L-fucose mutarotase from Pseudomonadota is an enzyme that interconverts the α and β forms of L-fucose. The site considered here consisted mostly of loops, bordered by strand and helix.

Target sequence: MLIGIPPMLGPELLATLRAMGHGDEIALVDGNYPALEHARRLIRADGLPLVPLLDAILQVLPVDDFVPQALFRASVKGKAPLADPVHDEMEAVCARRVPGFALVALDGDALYARVRNAHTIIATGEPRLYANIIIRKGVIYPGKEI

Starting sequence of the 93-residue minibinder: QKLSPEQKYQYIFLQYRKARGNNPNTPEYLLKLAKEAYKQGDKEQAKENLQQLYYYAAKAYPKERKKYLKAAIKLLEEMGEKEMADYYRKFLQ

Computed backbone of the complex, before any changes:
Amino acid sequence: MLIGIPPMLGPELLATLRAMGHGDEIALVDGNYPALEHARRLIRADGLPLVPLLDAILQVLPVDDFVPQALFRASVKGKAPLADPVHDEMEAVCARRVPGFALVALDGDALYARVRNAHTIIATGEPRLYANIIIRKGVIYPGKEI
Amino acid sequence: QKLSPEQKYQYIFLQYRKARGNNPNTPEYLLKLAKEAYKQGDKEQAKENLQQLYYYAAKAYPKERKKYLKAAIKLLEEMGEKEMADYYRKFLQ
């Protein structure tokens, strides 16, 4: 484990998060998502629940403030903005970790298209349905104001 | 000087980006951004902008919250998004 790094972030996931560039997207998907078929790059996290893993990722991954939205979720029955309790949990994590960025619901076909274009899919062991979230990586600003 | 459609959308976005957080005008810029996305044919981007407008409007004083929700619902109806408009209408009560 590493000082200042959440324990849930394994070495393959850390290497991937570091390798992603500005505007690259990472998707966390539930246990039913066809992750292997859809992924450009795949990380297996089948033993991990999605919401705690999301919380861990958002402690180290900046979100993109060069675009209007950087956080996207699935919708119940593919109908935005319908939500289940898992989506409220995701929203609470996002509000705490990245205030000012809404967690935007996508219709089902838009969600699938966006996940298929993601840099990496993280396949979690999340048993709840529609538990999919996409994060667009931002930048780390230098410590100077200019 | 005349802005291209891309430059016009980007200009409104920069106003929103500067306001994002604590500026009470953030919902107004998001509404403009949604209207411009729809005008340019990007209905999906307009719907995303309106969801972010709701995120900020939910934190506003009741009068301002109601004002922005009504404006969002009007645009959703103009876009043919009746189900999403009906969903947000429940929060006017």

The binder's first helix lay against the target loop from Asp65 to Gln69. Its third helix ran along target Gly100 to Asp107, and its fifth met target Lys79 to Leu82. All structures and changes in binding described here were predicted, and none was measured. Each variant was made from the reference, the best design up to that point, and compared with it.

When F13Y and R17Y were introduced into the first helix, the predicted complex was much weaker, and the variant could not be placed reliably. Binder Phe13 had rested on target Phe66, Val67 and Pro68, while binder Arg17 formed a salt bridge with target Asp65 and hydrogen-bonded to its backbone and to Tyr141. A hydroxyl may have suited the nonpolar patch poorly, and tyrosine could not replace arginine's charge, but the two effects were not separated.

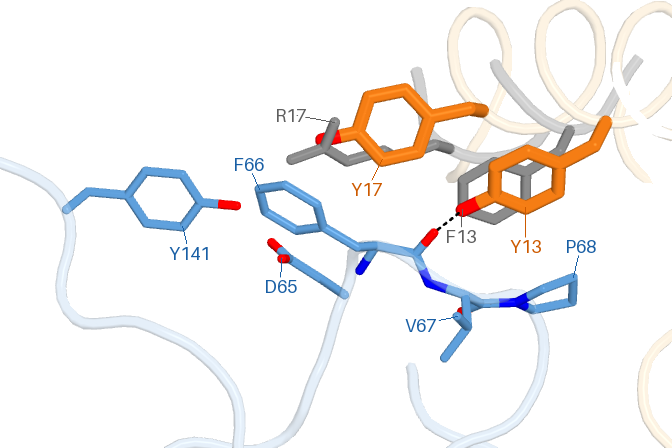
F13Y and R17Y beside target Asp65, Phe66, Val67, Pro68 and Tyr141, with old side chains gray, new ones orange and target residues blue. Each close-up shows one of several predicted models, with close polar atoms joined by dashes; the text goes by what most predictions agree on, which may be fewer bonds.

For the variant with Y16M, R20K, Q51A and Q52M, binding was expected to be far weaker than the reference's. Its position on the target was again uncertain. Binder Tyr16 had only grazed the target, and the loop residue Arg20 had lain against target Asp65 and Phe101. In the third helix, Gln51 and Gln52 had hydrogen-bonded to the target backbone at Ala105 and Gly100, respectively, a role that alanine and methionine side chains could not fill.

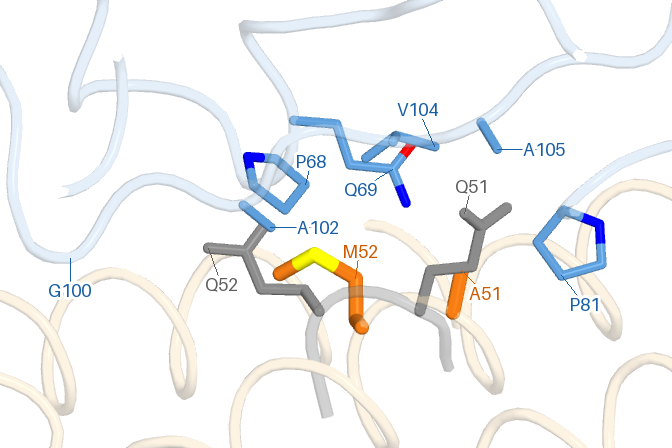
Q52M and Q51A near target Pro68, Gln69, Gly100, Ala102, Val104 and Ala105.

Per the model, binding moved upward after Y88F, which became part of the reference. Binder Tyr88, in the fifth helix, had brushed target Pro81, whereas phenylalanine made no lasting contact. Binder Glu83 now lay against target Lys79. Removing the hydroxyl may have helped the helix settle, though the contacts gave no clear explanation.

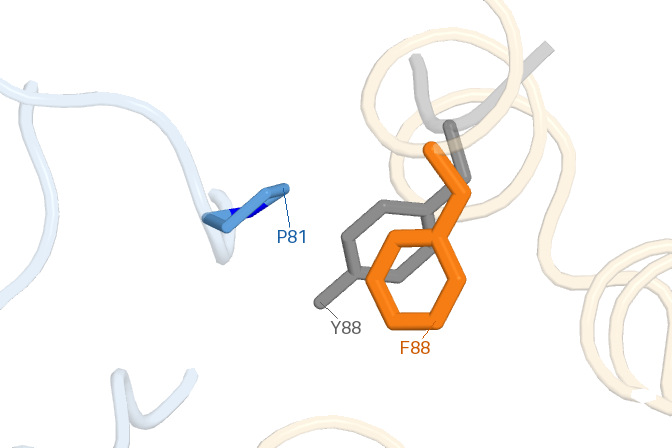
Y88F beside target Pro81.

On this prediction, R17I with E83L made binding weaker. Binder Leu83 extended its contact from target Lys79 to Pro81 and Leu82, but Ile17 scarcely reached target Asp65, giving up arginine's salt bridge and hydrogen bonds. Binder Arg20 also left target Phe101. The lost polar contacts plausibly outweighed the added packing.

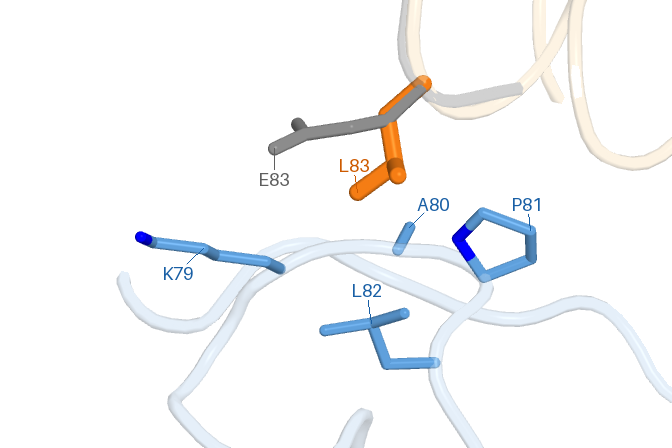
E83L beside target Lys79, Ala80, Pro81 and Leu82.

With E48L in the third helix, the modelled complex was much weaker. Leucine touched the same target residues as glutamate had: Gln69, Phe72, Val104 and Leu106. Elsewhere, binder Arg20 lost its hold on target Asp65, and binder Gln52 traded its bond to the Gly100 backbone for one to Gln69. The penalty may have reflected these shifts more than a poor local fit.

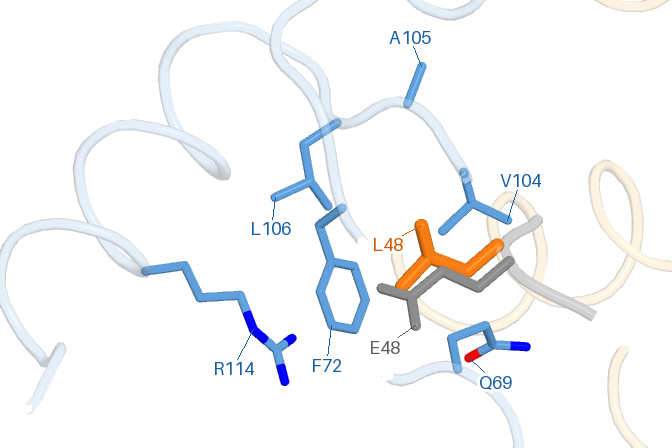
E48L among target Gln69, Phe72, Val104, Ala105, Leu106 and Arg114.

The variant carrying Y11K and N49D was expected to bind more strongly than the reference, and both changes were kept. Binder position 11, in the first helix, stayed clear of the target. In the third helix, Asp49 preserved asparagine's hydrogen bond to target Gln69. A carboxylate may have been the better acceptor for that amide, but neither change was tested alone.

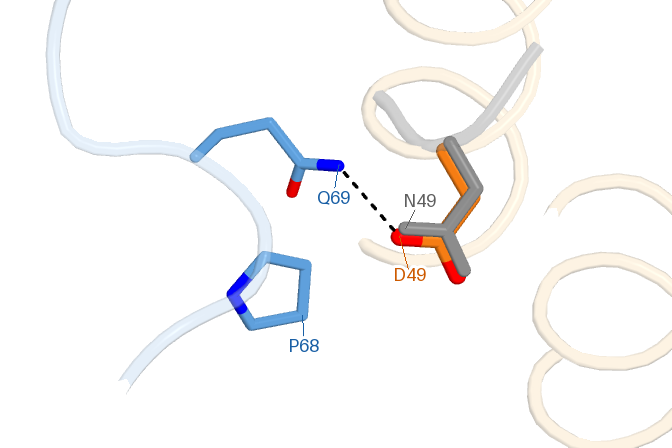
N49D beside target Pro68 and Gln69.

Predicted binding moved neither up nor down when E48L was made in this new reference, and the change was not kept. Binder Glu48 here had a salt bridge with target Arg114 and a backbone hydrogen bond to Gln69. Leucine lost both, along with the Phe72 contact, but still lay against Gln69, Val104 and Leu106. Binder Arg20 gained a salt bridge with target Asp65, perhaps in compensation. The cost of leucine evidently depended on the surrounding sequence.

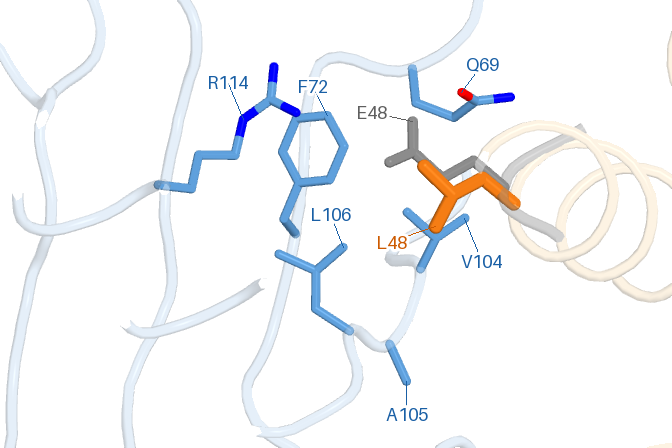
E48L with target Gln69, Phe72, Val104, Ala105, Leu106 and Arg114.

Together, Y16F, E48L, A60L and Y61F were predicted to make binding stronger, and all four entered the reference. Binder Leu48 touched only target Gln69 and Val104, Phe16 grazed Pro68, and positions 60 and 61, where the third helix ended, made no steady contact. Binder Arg20 and Gln52 gained hydrogen bonds to the target's Pro68 backbone, while Gln52 and Tyr55 lost theirs to Gly100. The more hydrophobic set may have adjusted the binder's own packing, but no single change could be credited.

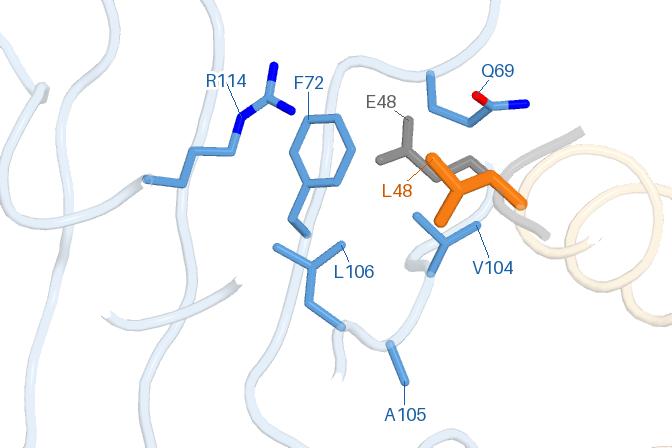
E48L, one of the four changes, near target Gln69, Phe72, Val104, Ala105, Leu106 and Arg114.

When L53V was introduced, the computed complex was about as tight as before, and the reference stood. Neither side chain at this third-helix position engaged the target, so the smaller one presumably mattered little, despite some rearrangement of nearby contacts.

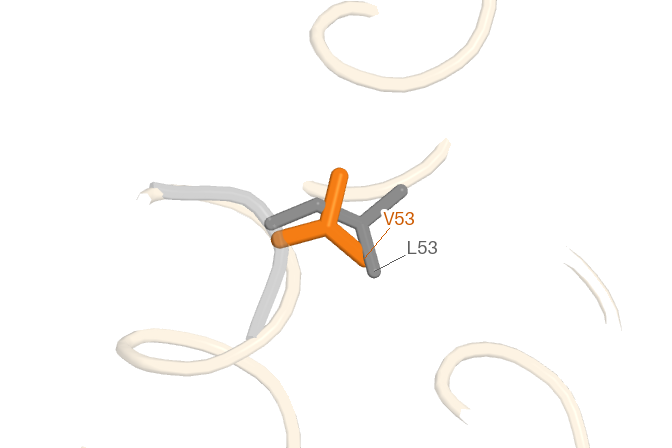
L53V, with no target residue near enough to be drawn.

For the combination of F13A, Q52L, Y56E and Y87A, expected binding was far below the reference's. Binder Ala13 retained only a trace of phenylalanine's contact with the target's Phe66 to Pro68 patch. Leu52 touched target Pro68 but lacked glutamine's backbone bonds to Pro68 and Ala102, and Glu56 lost tyrosine's packing and hydrogen bond at target Gly100. Ala87 still reached target Pro81. Nonpolar cover and backbone recognition were thus lost together, and either could have been costly.

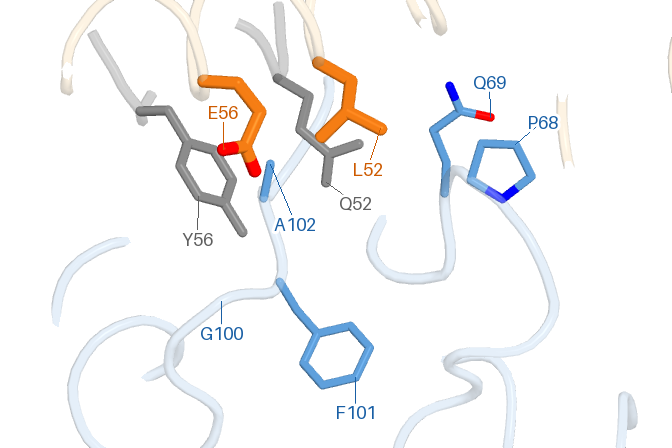
Q52L and Y56E near target Pro68, Gln69, Gly100, Phe101 and Ala102.

After E44R, modelled binding stayed level, and the change was set aside. Binder Glu44, early in the third helix, had sat near the like charge of target Asp107. Arginine removed that apparent repulsion but formed no salt bridge, merely brushing target Ala110. Water may already have screened the charges at this edge.

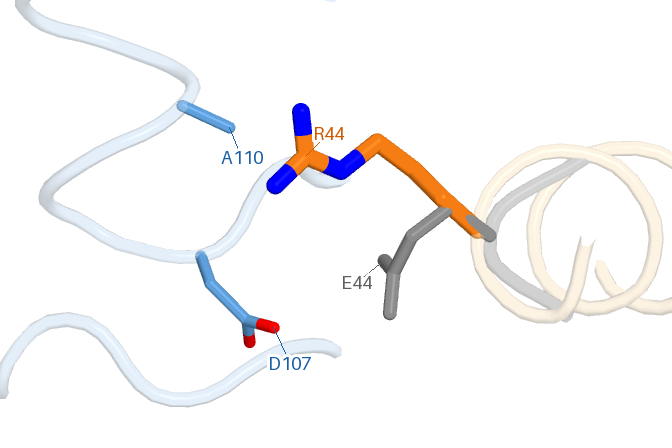
E44R near target Asp107 and Ala110.

On this prediction, E36Y made binding weaker. Neither residue at this second-helix position held a contact with the target. Binder Arg20 and Gln52 nevertheless lost their bonds to the target backbone at Pro68 and Ala102, respectively. The effect appeared indirect, and its origin was unclear.

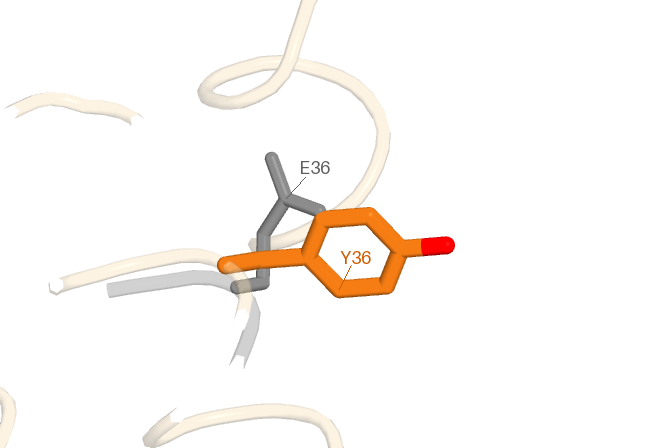
E36Y, with no target residue within drawing range.

With Y9L, R20I, D49Q and Y87L introduced, the predicted complex was much weaker. Binder Arg20 had hydrogen-bonded to the backbone of target Val67 and Pro68 while lying across Gly100 and Phe101. Isoleucine, shorter and nonpolar, could not bridge the two loops. Binder Gln49 lost the bond to target Gln69, and Leu9 lost tyrosine's contact with Pro68, although Leu87 still met Pro81. Any of these losses may have contributed.

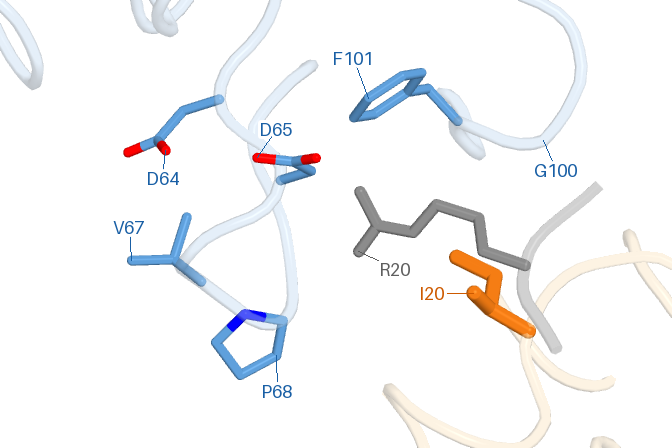
R20I near target Asp64, Asp65, Val67, Pro68, Gly100 and Phe101.

The variant with R17P, Q51L, Y55N and E83S was expected to bind far more weakly than the reference. Binder Pro17 gave up all of arginine's contacts and may also have distorted the first helix. Leu51 shifted from target Val104 and Ala105 to Ala80 and Pro81, losing a backbone hydrogen bond. Asn55 exchanged packing on target Ala95 and Ala102 for a bond to the Leu103 backbone, and Ser83 no longer reached target Lys79. The new contacts apparently did not make up for the old.

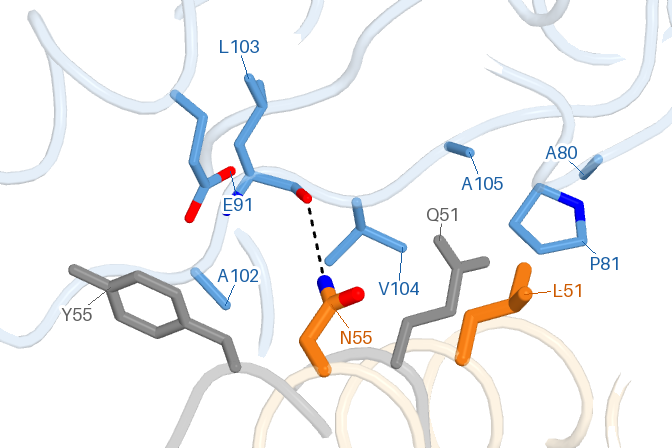
Q51L and Y55N among target Ala80, Pro81, Glu91, Ala102, Leu103, Val104 and Ala105.

Per the model, binding moved sharply downward after F13Y, F16E, Q51D and Y55L, and no dependable arrangement of the complex emerged. The changes put polar groups at binder positions 13 and 16, near target Pro68, removed the amide facing the target's Ala105 backbone, and took away the ring over target Ala95 and Ala102. F13Y had now appeared in two variants that could not be placed, though never by itself.

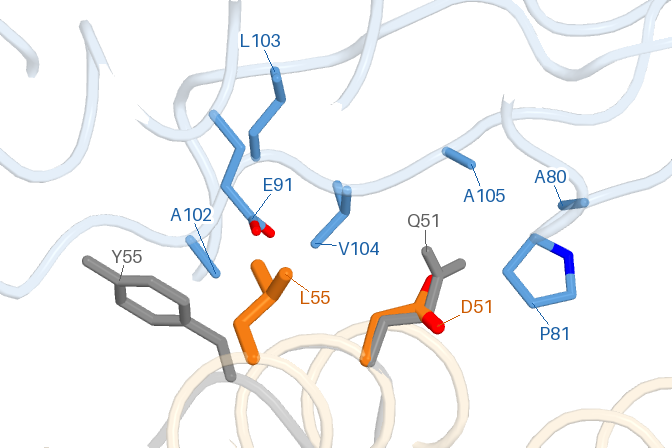
Y55L and Q51D, laid onto the reference's pose, near target Ala80, Pro81, Glu91, Ala102, Leu103, Val104 and Ala105.

Q52D with Y68F was predicted to make no real difference to binding, and neither was kept. Binder position 68, in the fourth helix, stayed off the target. Binder Asp52 gave up glutamine's backbone bonds but hydrogen-bonded to target Gln69 and still lay on Ala102. One polar contact seemed able to stand in for the others.

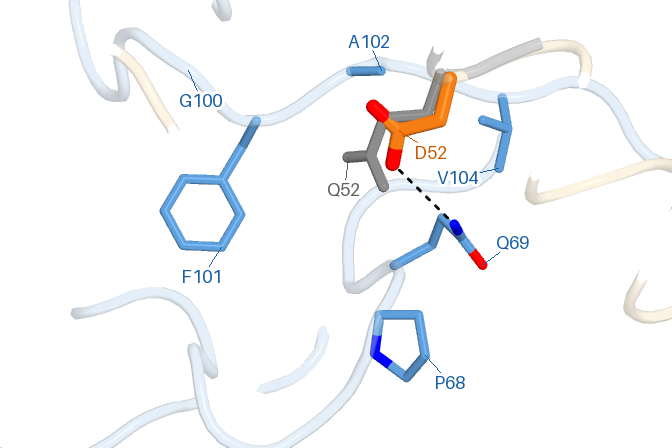
Q52D among target Pro68, Gln69, Gly100, Phe101, Ala102 and Val104.

When K32E and Q52D were introduced together, the computed complex was likewise no different, and the reference remained. The charge reversal in the binder's second helix involved no target contact. Binder Asp52 again bonded to target Gln69, supporting the inference that this position could use either polar side chain.

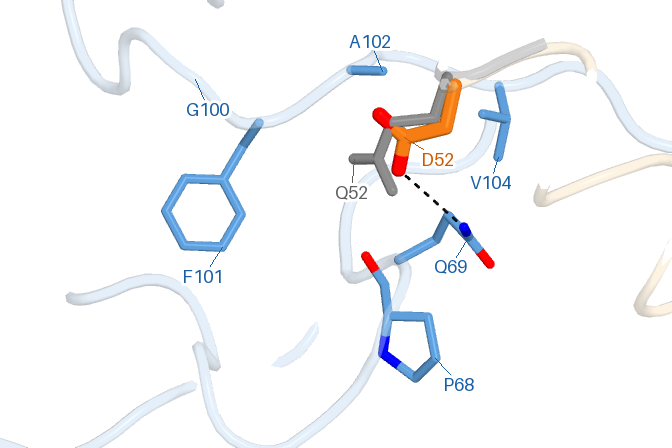
Q52D, in the variant with K32E, beside target Pro68, Gln69, Gly100, Phe101, Ala102 and Val104.

For the Y55F variant, expected binding was on par with the reference's, so tyrosine stayed. The binder's ring kept its contact with target Ala102 and shifted from Ala95 toward Glu91. The hydroxyl, which made no bond to the target in the reference, appeared dispensable.

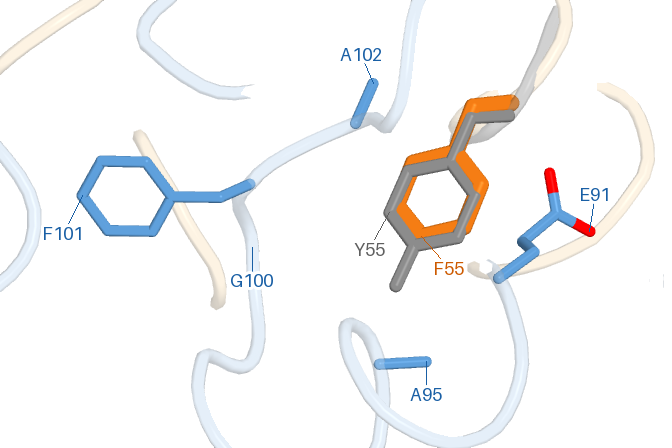
Y55F near target Glu91, Ala95, Gly100, Phe101 and Ala102.

The best design overall carried Y11K, Y16F, E48L, N49D, A60L, Y61F and Y88F. It was predicted to bind far better than the starting design, with a confidently modelled interface.

Final sequence: QKLSPEQKYQKIFLQFRKARGNNPNTPEYLLKLAKEAYKQGDKEQAKLDLQQLYYYAAKLFPKERKKYLKAAIKLLEEMGEKEMADYFRKFLQ

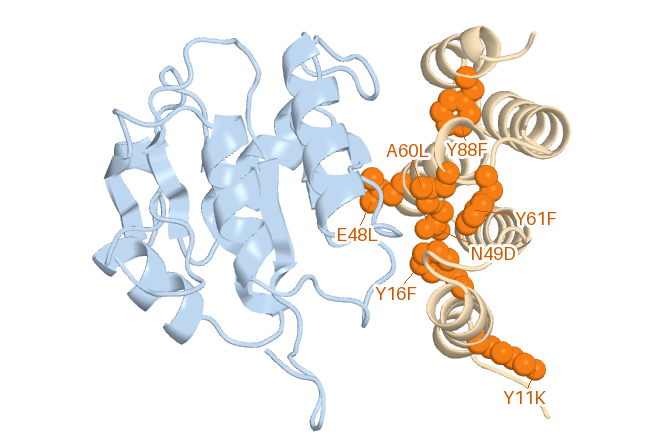
The whole final complex, with the target pale blue, the binder pale orange and the side chains that differ from the start as orange spheres.

The predictions favored a binder that covered the target's nonpolar patches and supplied hydrogen bonds to its exposed backbone. At the first target loop, this meant phenylalanine at binder position 13 over Phe66 to Pro68, arginine at 17 for Asp65 and Tyr141, and arginine at 20 to span the gap to Gly100 and Phe101. Along the binder's third helix, it meant aspartate at 49 for target Gln69, glutamine at 51 for the Ala105 backbone, glutamine or aspartate at 52, an aromatic ring at 55 over Ala102, and tyrosine at 56 against Gly100. Binder Lys47 and Lys59 paired with target Asp107 and Glu91, and binder Met84 and Tyr87 covered target Pro81, although these roles were not tested singly.

The predictions argued against replacing either arginine, altering Phe13, or putting nonpolar side chains at binder positions 51 and 52, with the caution that this evidence came from grouped changes. Leucine at 48 was acceptable only in some backgrounds, and reversing the charge at 44 brought no predicted gain. Positions with little or no target contact also mattered, with phenylalanine favored at binder position 88 and tyrosine disfavored at 36.